Interviewer: The target is Arabidopsis thaliana MED18, Mediator of RNA polymerase II transcription subunit 18: MSMECVVQGIIETQHVEALEILLQGLCGVQRERLRVHELCLRSGPNLGVVSSEVRLLCDLDQPEPTWTVKHVGGAMRGAGADQISVLVRNMIESKVSKNALRMFYALGYKLDHELLKVGFAFHFQRTAHISVSVSSVNKMPKVHAIDEAVPVTPGMQIVDVTAPATSENYSEVAAAVSSFCEFLAPLVHLSKPSISTGVVPTAAAAAASLMSDGGGTTL

The starting antibody Fv, numbered sequentially along each chain, is: VH: QVQLVQSGAEVKKPGASVKVSCKASGYTFGEYAMNWMRQAPGQGLEWMGWINAHTGNAKYADKFQGRVTFTLDTSISTAYMELSRLRSDDTAVYYCARDDFLSDYFDYWGQGTLVTVSS VL: DVVMTQSPLSLPVTLGQPASISCRSSQSLVDEDGNTQLHWYLQKPGQSPQLLIYKVSNRDSGVPDRFSGSGSGTDFTLKISRVEAEDVGVYYCMQSTEVPYTFGQGTKLEIK

In silico complex, binder last:
Amino acid sequence: MSMECVVQGIIETQHVEALEILLQGLCGVQRERLRVHELCLRSGPNLGVVSSEVRLLCDLDQPEPTWTVKHVGGAMRGAGADQISVLVRNMIESKVSKNALRMFYALGYKLDHELLKVGFAFHFQRTAHISVSVSSVNKMPKVHAIDEAVPVTPGMQIVDVTAPATSENYSEVAAAVSSFCEFLAPLVHLSKPSISTGVVPTAAAAAASLMSDGGGTTL
Amino acid sequence: QVQLVQSGAEVKKPGASVKVSCKASGYTFGEYAMNWMRQAPGQGLEWMGWINAHTGNAKYADKFQGRVTFTLDTSISTAYMELSRLRSDDTAVYYCARDDFLSDYFDYWGQGTLVTVSS
Amino acid sequence: DVVMTQSPLSLPVTLGQPASISCRSSQSLVDEDGNTQLHWYLQKPGQSPQLLIYKVSNRDSGVPDRFSGSGSGTDFTLKISRVEAEDVGVYYCMQSTEVPYTFGQGTKLEIK
């Protein structure tokens, strides 16, 4: 079963360079430029049944844009989440063509919101494959108007730490993510993101949630 | 084929302890939680708690806290429930049932173990 | 603790007729993911319970389509469109939104 471990935080833009230097020291030279158009889709009107979240990611930093679909399922709860300090959720990821957007619309999905994420990422391979991204989150004033994107929270950037997991190893992956987050704690506080089922918050709501959860900048 | 096979019926005196086993087969033991329920004769079902077969973390309903212990032997895919300081009102059929970590319902149940507490 | 109240507790039904069982919770069963954690089990005579319906309305594999579940929030219903002899037993609703998990008192379905 494909899953991921997730934590998030925020950092002031003026401290991003220090965090990048720290990540280079931890992860080596595998810095990756990040420019991703993210479309967050939700299954049609909630009819009292399970709704689902789909994210379509278009990597704009490629000669030909490449598309990835992430189907985000339910988070672990109950016995699975007991004493686990990161969010563990079902997640399936696949490469797709740009026709995938039309396909999801035909299946009854609707665009909930879209984002442009700009920044950088590092990949860290130890006991787990940990991906860290630091990005400004931008919204478009017009649908799909990427060139007109504006920051959702000027002066702040989002730090995402994710790692793939399975139902057989998720506690080990969660521990690895938690340990990795301790190395970043002087510069950023990372915690479980707010759980949202079938409703993906807007970029503004996501940033506001992180600010209210005490995921603010540290120095 | 998923199967949960429990140990046989037990007769105990008040003040004793009982340990019920639940042997799992047909699935990866560490990918699930094991829940324990009981049912007094002619009565309904009562949840006693869980143990995560992956982490070993156990949670007990407050009513049983301090008297019940859940353990695992992962080498033989077996979960155990031990109830101590038995009373006559602990007479019941005890069930194990699994859930996965994303679903909080019990898709497979053991056959039940009758524990009779009598003087 | 979440109190689960079933009605009726005893349900005699004529073979081939419909049956309906109500389950009411003392608080909303919608979890943080927006799922409603209300499940139905059937315990046939001399057997352990078996999963019938999960998350309000989803039938478990092999459950006949004459069984249906509905409801929202705090009020839930299990319906059997045409009762058959094999449907005899005690029906339990269960909530798993909050620890401790709790069951209704059970509804004993019998053929008249």
């Amino acid at each position: 079963m494909s899953m991921e471990c997730v934590v998030q935080g925020i950092i002031e833009t003026q401290h991003v360079e220090a965090l990048e230097i720290l990540l280079q020291g931890l992860c080596g030279v595998q810095r990756e430029r990040l420019r991703v158009h993210e479309l967050c889709l939700r299954s049609g009107p909630n009819l009292g049944v399970v709704s689902s979240e789909v994210r379509l990611l278009c990597d704009l930093d490629q000669p030909e844009p490449t598309w990835t679909v992430k189907h985000v399922g339910g988070a672990m709860r109950g016995a699975g989440a007991d004493q686990i300090s990161v969010l563990v959720r079902n997640m399936i990821e696949s490469k797709v063509s740009k026709n995938a957007l039309r396909m999801f619309y035909a299946l009854g999905y609707k665009l909930d919101h879209e984002l442009l994420k700009v920044g950088f990422a590092f990949h860290f391979q130890r006991t787990a494959h940990i991906s860290v991204s630091v990005s400004s989150v931008n919204k478009m004033p017009k649908v799909h108007a990427i060139d007109e994107a504006v920051p959702v929270t000027p002066g702040m950037q989002i730090v995402d730490v994710t790692a793939p997991a399975t139902s057989e190893n998720y506690s080990e992956v969660a521990a690895a993510v938690s340990s990795f987050c301790e190395f970043l704690a002087p510069l950023v506080h990372l915690s479980k993101p707010s759980i949202s089922t079938g409703v993906v918050p807007t970029a503004a709501a996501a940033a506001a949630s992180l600010m209210s959860d005490g995921g603010g900048t540290t120095l | 084929q998923v199967q949960l096979v429990q140990s046989g019926a037990e007769v105990k005196k008040p003040g004793a302890s009982v340990k019920v086993s639940c042997k799992a087969s047909g699935y990866t033991f560490g990918e699930y939680a094991m829940n324990w329920m009981r049912q007094a004769p002619g009565q309904g079902l009562e949840w006693m708690g869980w143990i995560n077969a992956h982490t070993g973390n156990a949670k007990y309903a407050d009513k049983f806290q301090g008297r019940v212990t859940f353990t695992l032997d992962t080498s033989i895919s077996t979960a155990y429930m031990e109830l101590s300081r038995l009373r006559s009102d602990d007479t019941a059929v005890y069930y194990c049932a699994r859930d996965d970590f994303l679903s909080d319902y019990f898709d497979y149940w053991g056959q039940g173990t009758l524990v009779t507490v009598s003087s | 603790d979440v109190v689960m109240t079933q009605s009726p507790l005893s349900l005699p039904v004529t073979l081939g007729q419909p049956a309906s069982i109500s389950c009411r919770s003392s608080q909303s069963l919608v979890d943080e993911d927006g799922n409603t954690q209300l499940h139905w089990y059937l315990q046939k005579p001399g057997q352990s319970p078996q999963l019938l319906i999960y998350k309000v309305s989803n039938r478990d594999s092999g459950v006949p389509d004459r069984f249906s579940g509905s409801g929202s929030g705090t009020d839930f219903t299990l319906k059997i469109s045409r009762v058959e002899a094999e449907d005899v037993g005690v029906y339990y609703c269960m909530q798993s939104t909050e620890v401790p998990y709790t069951f209704g008192q059970g509804t004993k379905l019998e053929i008249k």

Designer: Every structure and binding effect here is a computed prediction rather than a measurement.

Interviewer: Would VH G30D, L102M and D104Y together leave binding unaffected?

Designer: No, predicted binding drops sharply. In the starting design, our reference, VH D104 forms a salt bridge with target R77, VH L102 rests against target M1, M3, M76 and N90, and VH G30 has no steady partner. The mutant has no reliable pose. Removing the charge opposite the arginine is a plausible cause, but the three swaps can't be separated.

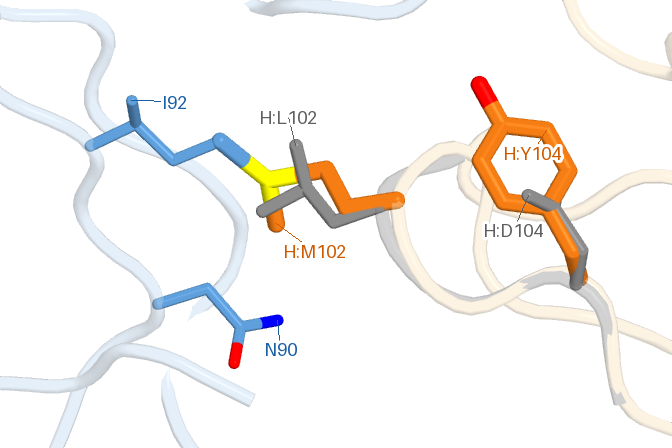
VH L102M and D104Y are overlaid near target N90 and I92, with old side chains gray, new ones orange and target residues blue. Throughout, dashed lines are the polar contacts of just the one model drawn; some don't hold up in repeat predictions, and the text doesn't count them.

Interviewer: Classify VH D104E with VL D33L: affinity-enhancing, affinity-reducing or neutral?

Designer: Strongly affinity-reducing in the prediction, with no convincing placement on the target. Glutamate keeps the charge that pairs with target R77, but its extra length may spoil the geometry. Alternatively, leucine may not suit the spot where VL D33 grazes that arginine and its surroundings.

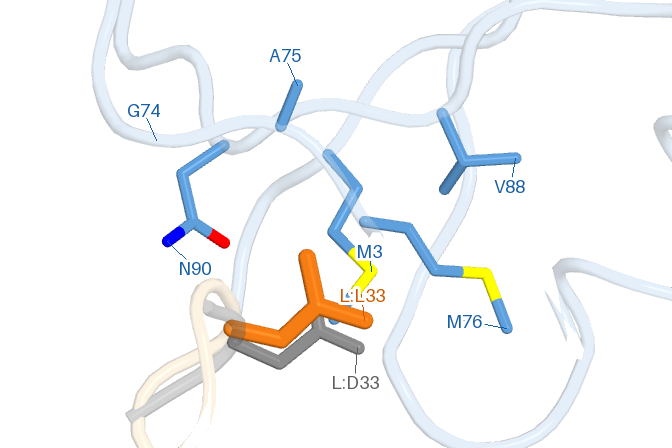
VL D33L is overlaid on the mutant's pose near target M3, G74, A75 and M76.

Interviewer: Is combining VH G30K, N57Y and A58P favourable or unfavourable?

Designer: Slightly favourable for predicted binding, so this becomes the reference. VH Y57 keeps the asparagine's contact with target Q83 but gives up its hydrogen bond to the target D82 backbone. VH position 58 only brushes that aspartate before and after, and VH position 30 still has no steady partner. The contacts don't explain the small gain.

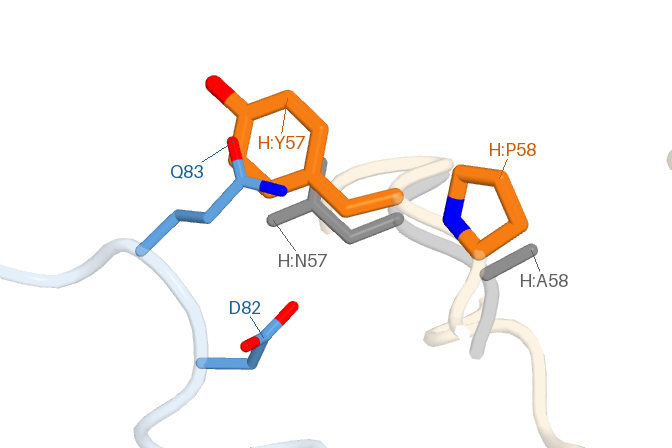
VH N57Y and A58P are shown with target D82 and Q83.

Interviewer: With VH K30G and K59M, does the binder become less sticky?

Designer: Yes, it is predicted to be far less sticky, and no dependable pose emerges. VH K59 lightly touches target D82, so methionine might remove some charge attraction, though the return to glycine could also matter.

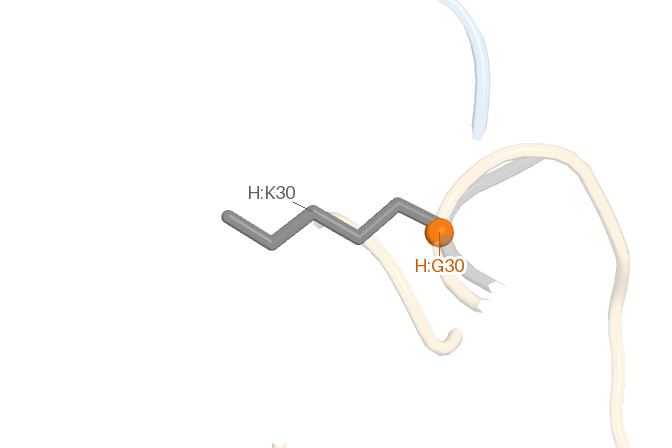
VH K30G is overlaid on the mutant's pose, with no target residue close enough to draw.

Interviewer: I'm deciding whether to order VL E32N with G34K. Does it bind better or worse than the reference?

Designer: Expect much worse; its position on the target is uncertain. VL E32 pairs with target R77 in the starting design, but in this reference it only skims target S196, while VL G34 has no lasting contact. Both swaps make the loop more positive, which may be unwelcome near an arginine.

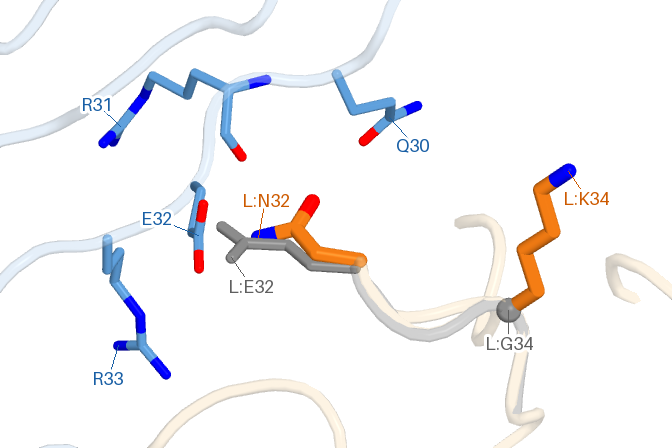
VL E32N and G34K are overlaid on the mutant's pose near target Q30, R31, E32 and R33.

Interviewer: Is the effect of VH K30L alone positive, negative or null?

Designer: Strongly negative for computed affinity, leaving no trustworthy pose. VH K30 has no consistent contact with the target, so the contacts offer no explanation.

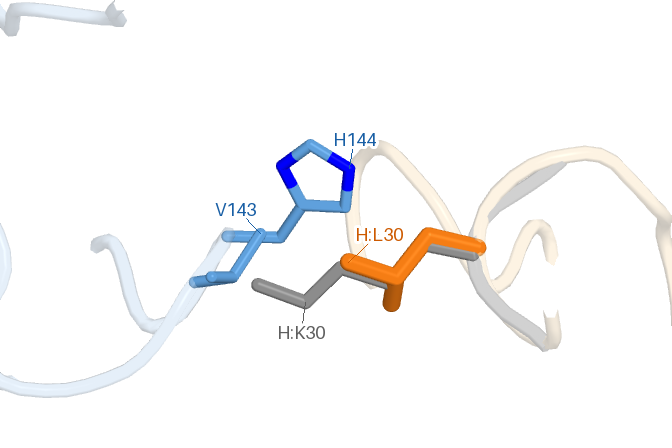
VH K30L is overlaid on the mutant's pose near target V143 and H144.

Interviewer: Is it true that VH K30G with VL D33F would leave binding unaffected?

Designer: No, modelled binding falls steeply, and the complex is poorly defined. VL D33 sits at the fringe of target A75, R77, S196 and T197. A bulky, uncharged ring may fit badly there, but the VH swap could equally be responsible.

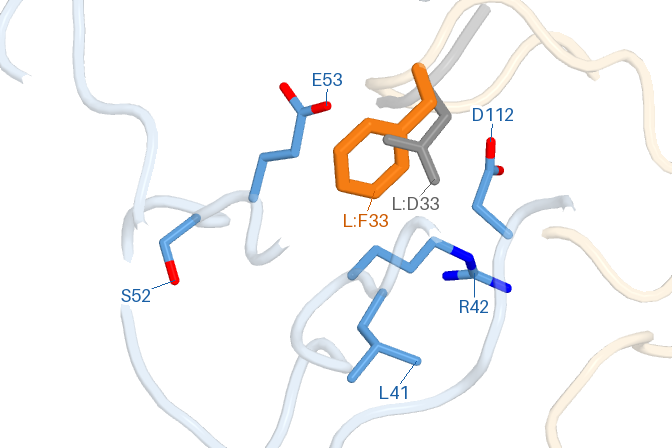
VL D33F is overlaid on the mutant's pose near target L41, R42, S52 and E53.

Interviewer: How would you classify VH K30G with VL D33W?

Designer: As strongly reducing predicted affinity, again without a reliable pose. Leucine, phenylalanine and tryptophan all fare badly in place of VL D33, suggesting that this edge prefers a small or acidic residue. Each comes with another swap, though, so that remains tentative.

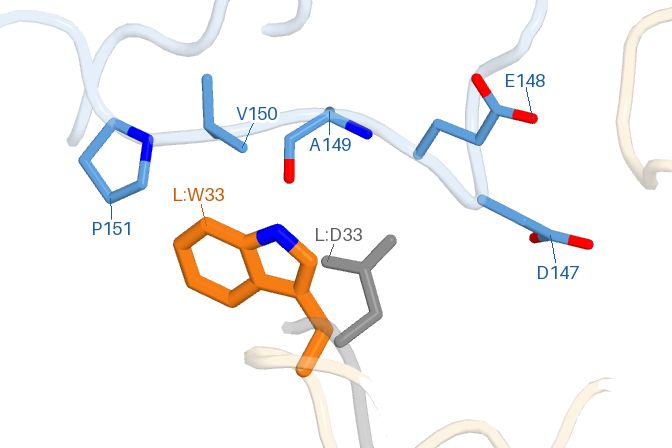
VL D33W is overlaid on the mutant's pose near target D147 through P151.

Interviewer: State whether VH H54N with VL D31Y is favourable or unfavourable.

Designer: Favourable for predicted binding, and both swaps join the reference. VH H54 lies against target E168, N169 and Y170 and hydrogen-bonds to target S171. Asparagine keeps the S171 bonds and the Y170 contact, and adds bonds to the target backbone at S167 and E168. VH T28 and E31 also settle against target E168. VL Y31 still lies against target R77 but loses the aspartate's salt bridge. The compact amide may fit this target loop better, although neither swap can be credited alone.

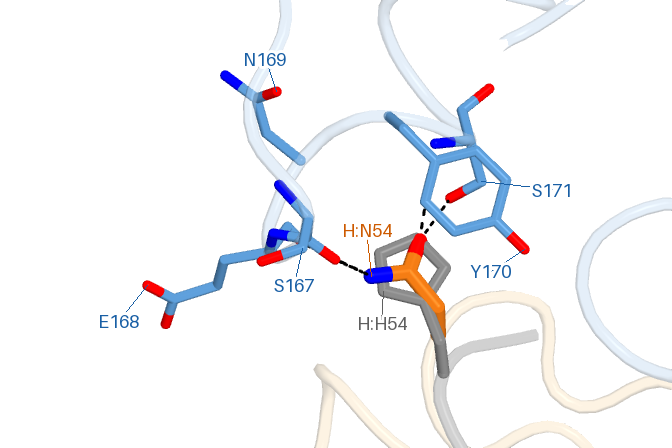
VH H54N is shown with target S167 through S171.

Interviewer: Does VH E31Y make the binder less sticky?

Designer: Yes, less sticky in the prediction. Tyrosine removes a like charge beside target E168 and hydrogen-bonds to it, and new contacts appear at target A79 and T197. However, the glutamate's hydrogen bond to target S167 goes, as do the VH T28 contact with target E168 and the VH N54 bond to the target S171 backbone. Those losses may outweigh the relief of repulsion.

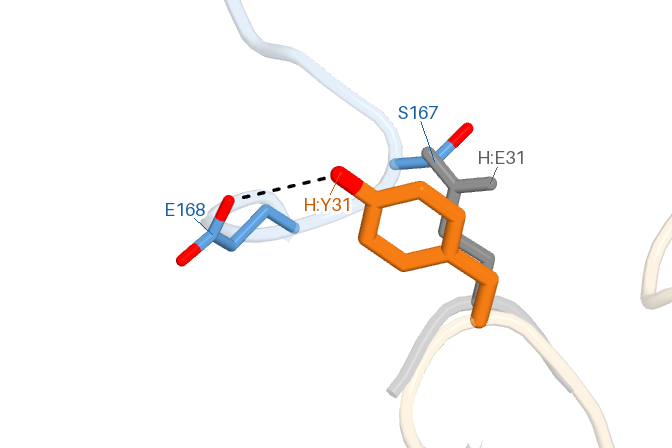
VH E31Y is shown with target S167 and E168.

Interviewer: If I order VL Q37W, should I expect better or worse binding than the reference?

Designer: Better; predicted binding improves, and this becomes the reference. Both side chains touch target R77, but with tryptophan the VL T97 backbone gains a hydrogen bond to that arginine. A broad aromatic face suits arginine's flat, charged end and may help hold it in position.

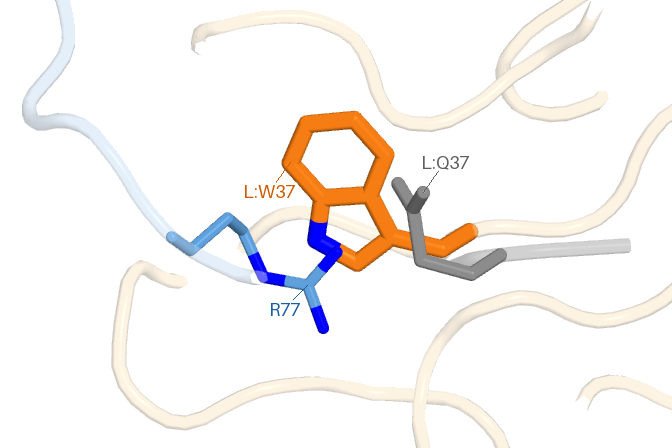
VL Q37W is shown with target R77.

Interviewer: Is the effect of VH N54Q with VL S96D positive, negative or null?

Designer: About null for computed affinity, so the reference stays. VL D96 keeps its backbone bond to target R77 and adds a salt bridge. VH Q54 trades a bond to the target backbone at E168 for one at Y170, while VH K30 picks up the former. The cost of stripping water from a new charge may offset the gains, or the swaps may cancel.

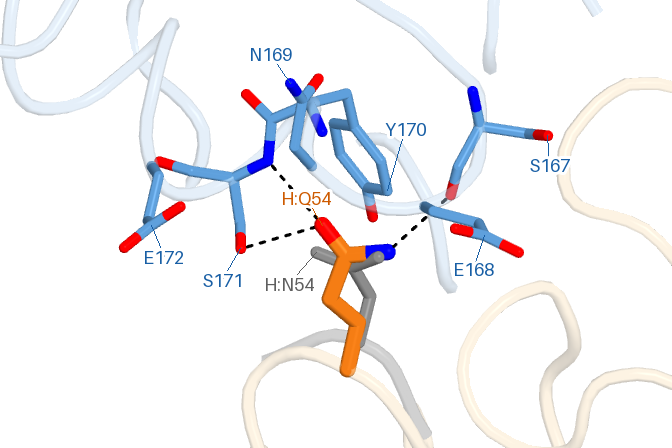
VH N54Q is shown with target S167 through E172.

Interviewer: Would VH N52V leave binding unaffected?

Designer: No, predicted binding drops a long way. VH N52 links two target segments, hydrogen-bonding to the A79 backbone and to Y170. Valine touches target A79, but its side chain can make neither bond. VH N54 also loses its bonds to the target backbone at S167 and S171, suggesting that VH N52 supports the neighbouring network. Contacts gained elsewhere don't compensate.

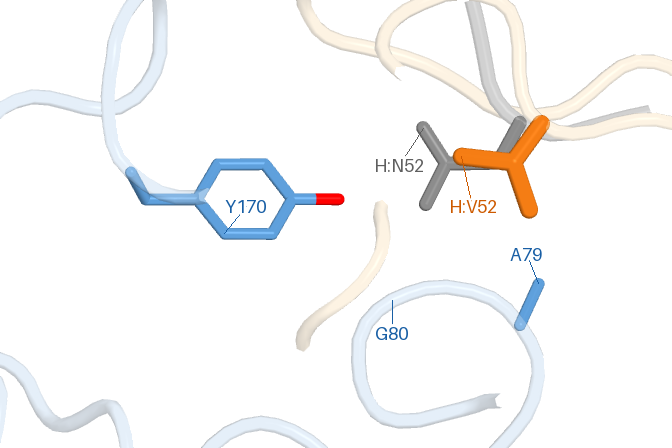
VH N52V is shown with target A79, G80 and Y170.

Interviewer: Classify VH T28Y and T55V together with VL E32I.

Designer: Strongly affinity-reducing as modelled, with no credible pose. In the reference, VH T28 meets target E168, VH T55 brushes target I84, Y170 and S171, and VL E32 rests on target I195. Added bulk or lost polarity could be to blame, but no swap is isolated.

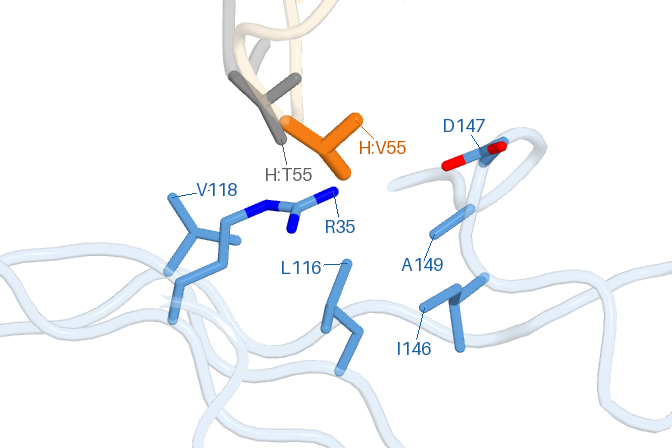
VH T55V is overlaid on the mutant's pose near target R35, L116, V118 and I146.

Interviewer: Which design ranks highest overall?

Designer: The one carrying VH G30K, H54N, N57Y and A58P with VL D31Y and Q37W. Its interface is confidently modelled, and its predicted binding is far better than the start's: VH: QVQLVQSGAEVKKPGASVKVSCKASGYTFKEYAMNWMRQAPGQGLEWMGWINANTGYPKYADKFQGRVTFTLDTSISTAYMELSRLRSDDTAVYYCARDDFLSDYFDYWGQGTLVTVSS VL: DVVMTQSPLSLPVTLGQPASISCRSSQSLVYEDGNTWLHWYLQKPGQSPQLLIYKVSNRDSGVPDRFSGSGSGTDFTLKISRVEAEDVGVYYCMQSTEVPYTFGQGTKLEIK

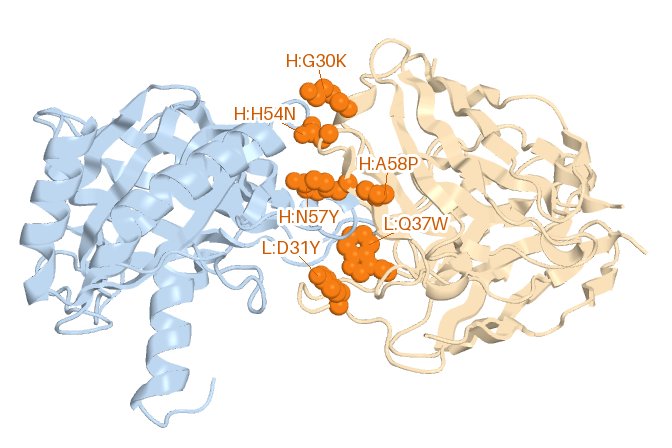
The whole complex shows the target in pale blue, the binder in pale orange and side chains that differ from the start as orange spheres.

Interviewer: What does this target want from a binder?

Designer: The predictions favour surrounding target R77 with an aspartate at VH 104, aromatic rings at VL 31 and 37, and backbone hydrogen bonds from VL 96 and 97. Of these, only the tryptophan's benefit is isolated. They also favour short amides at VH 52 and 54, bonding to target A79 and the stretch from S167 to S171. Large hydrophobic side chains at VH 50, 101 and 102 cover the target residues flanking the arginine, and VH Y57 rests on target Q83.

They disfavour valine at VH 52, tyrosine at VH 31 and leucine at VH 30. Less certainly, because the evidence comes from combined swaps, they argue against replacing VH D104 or removing the acids at VL 32 and 33.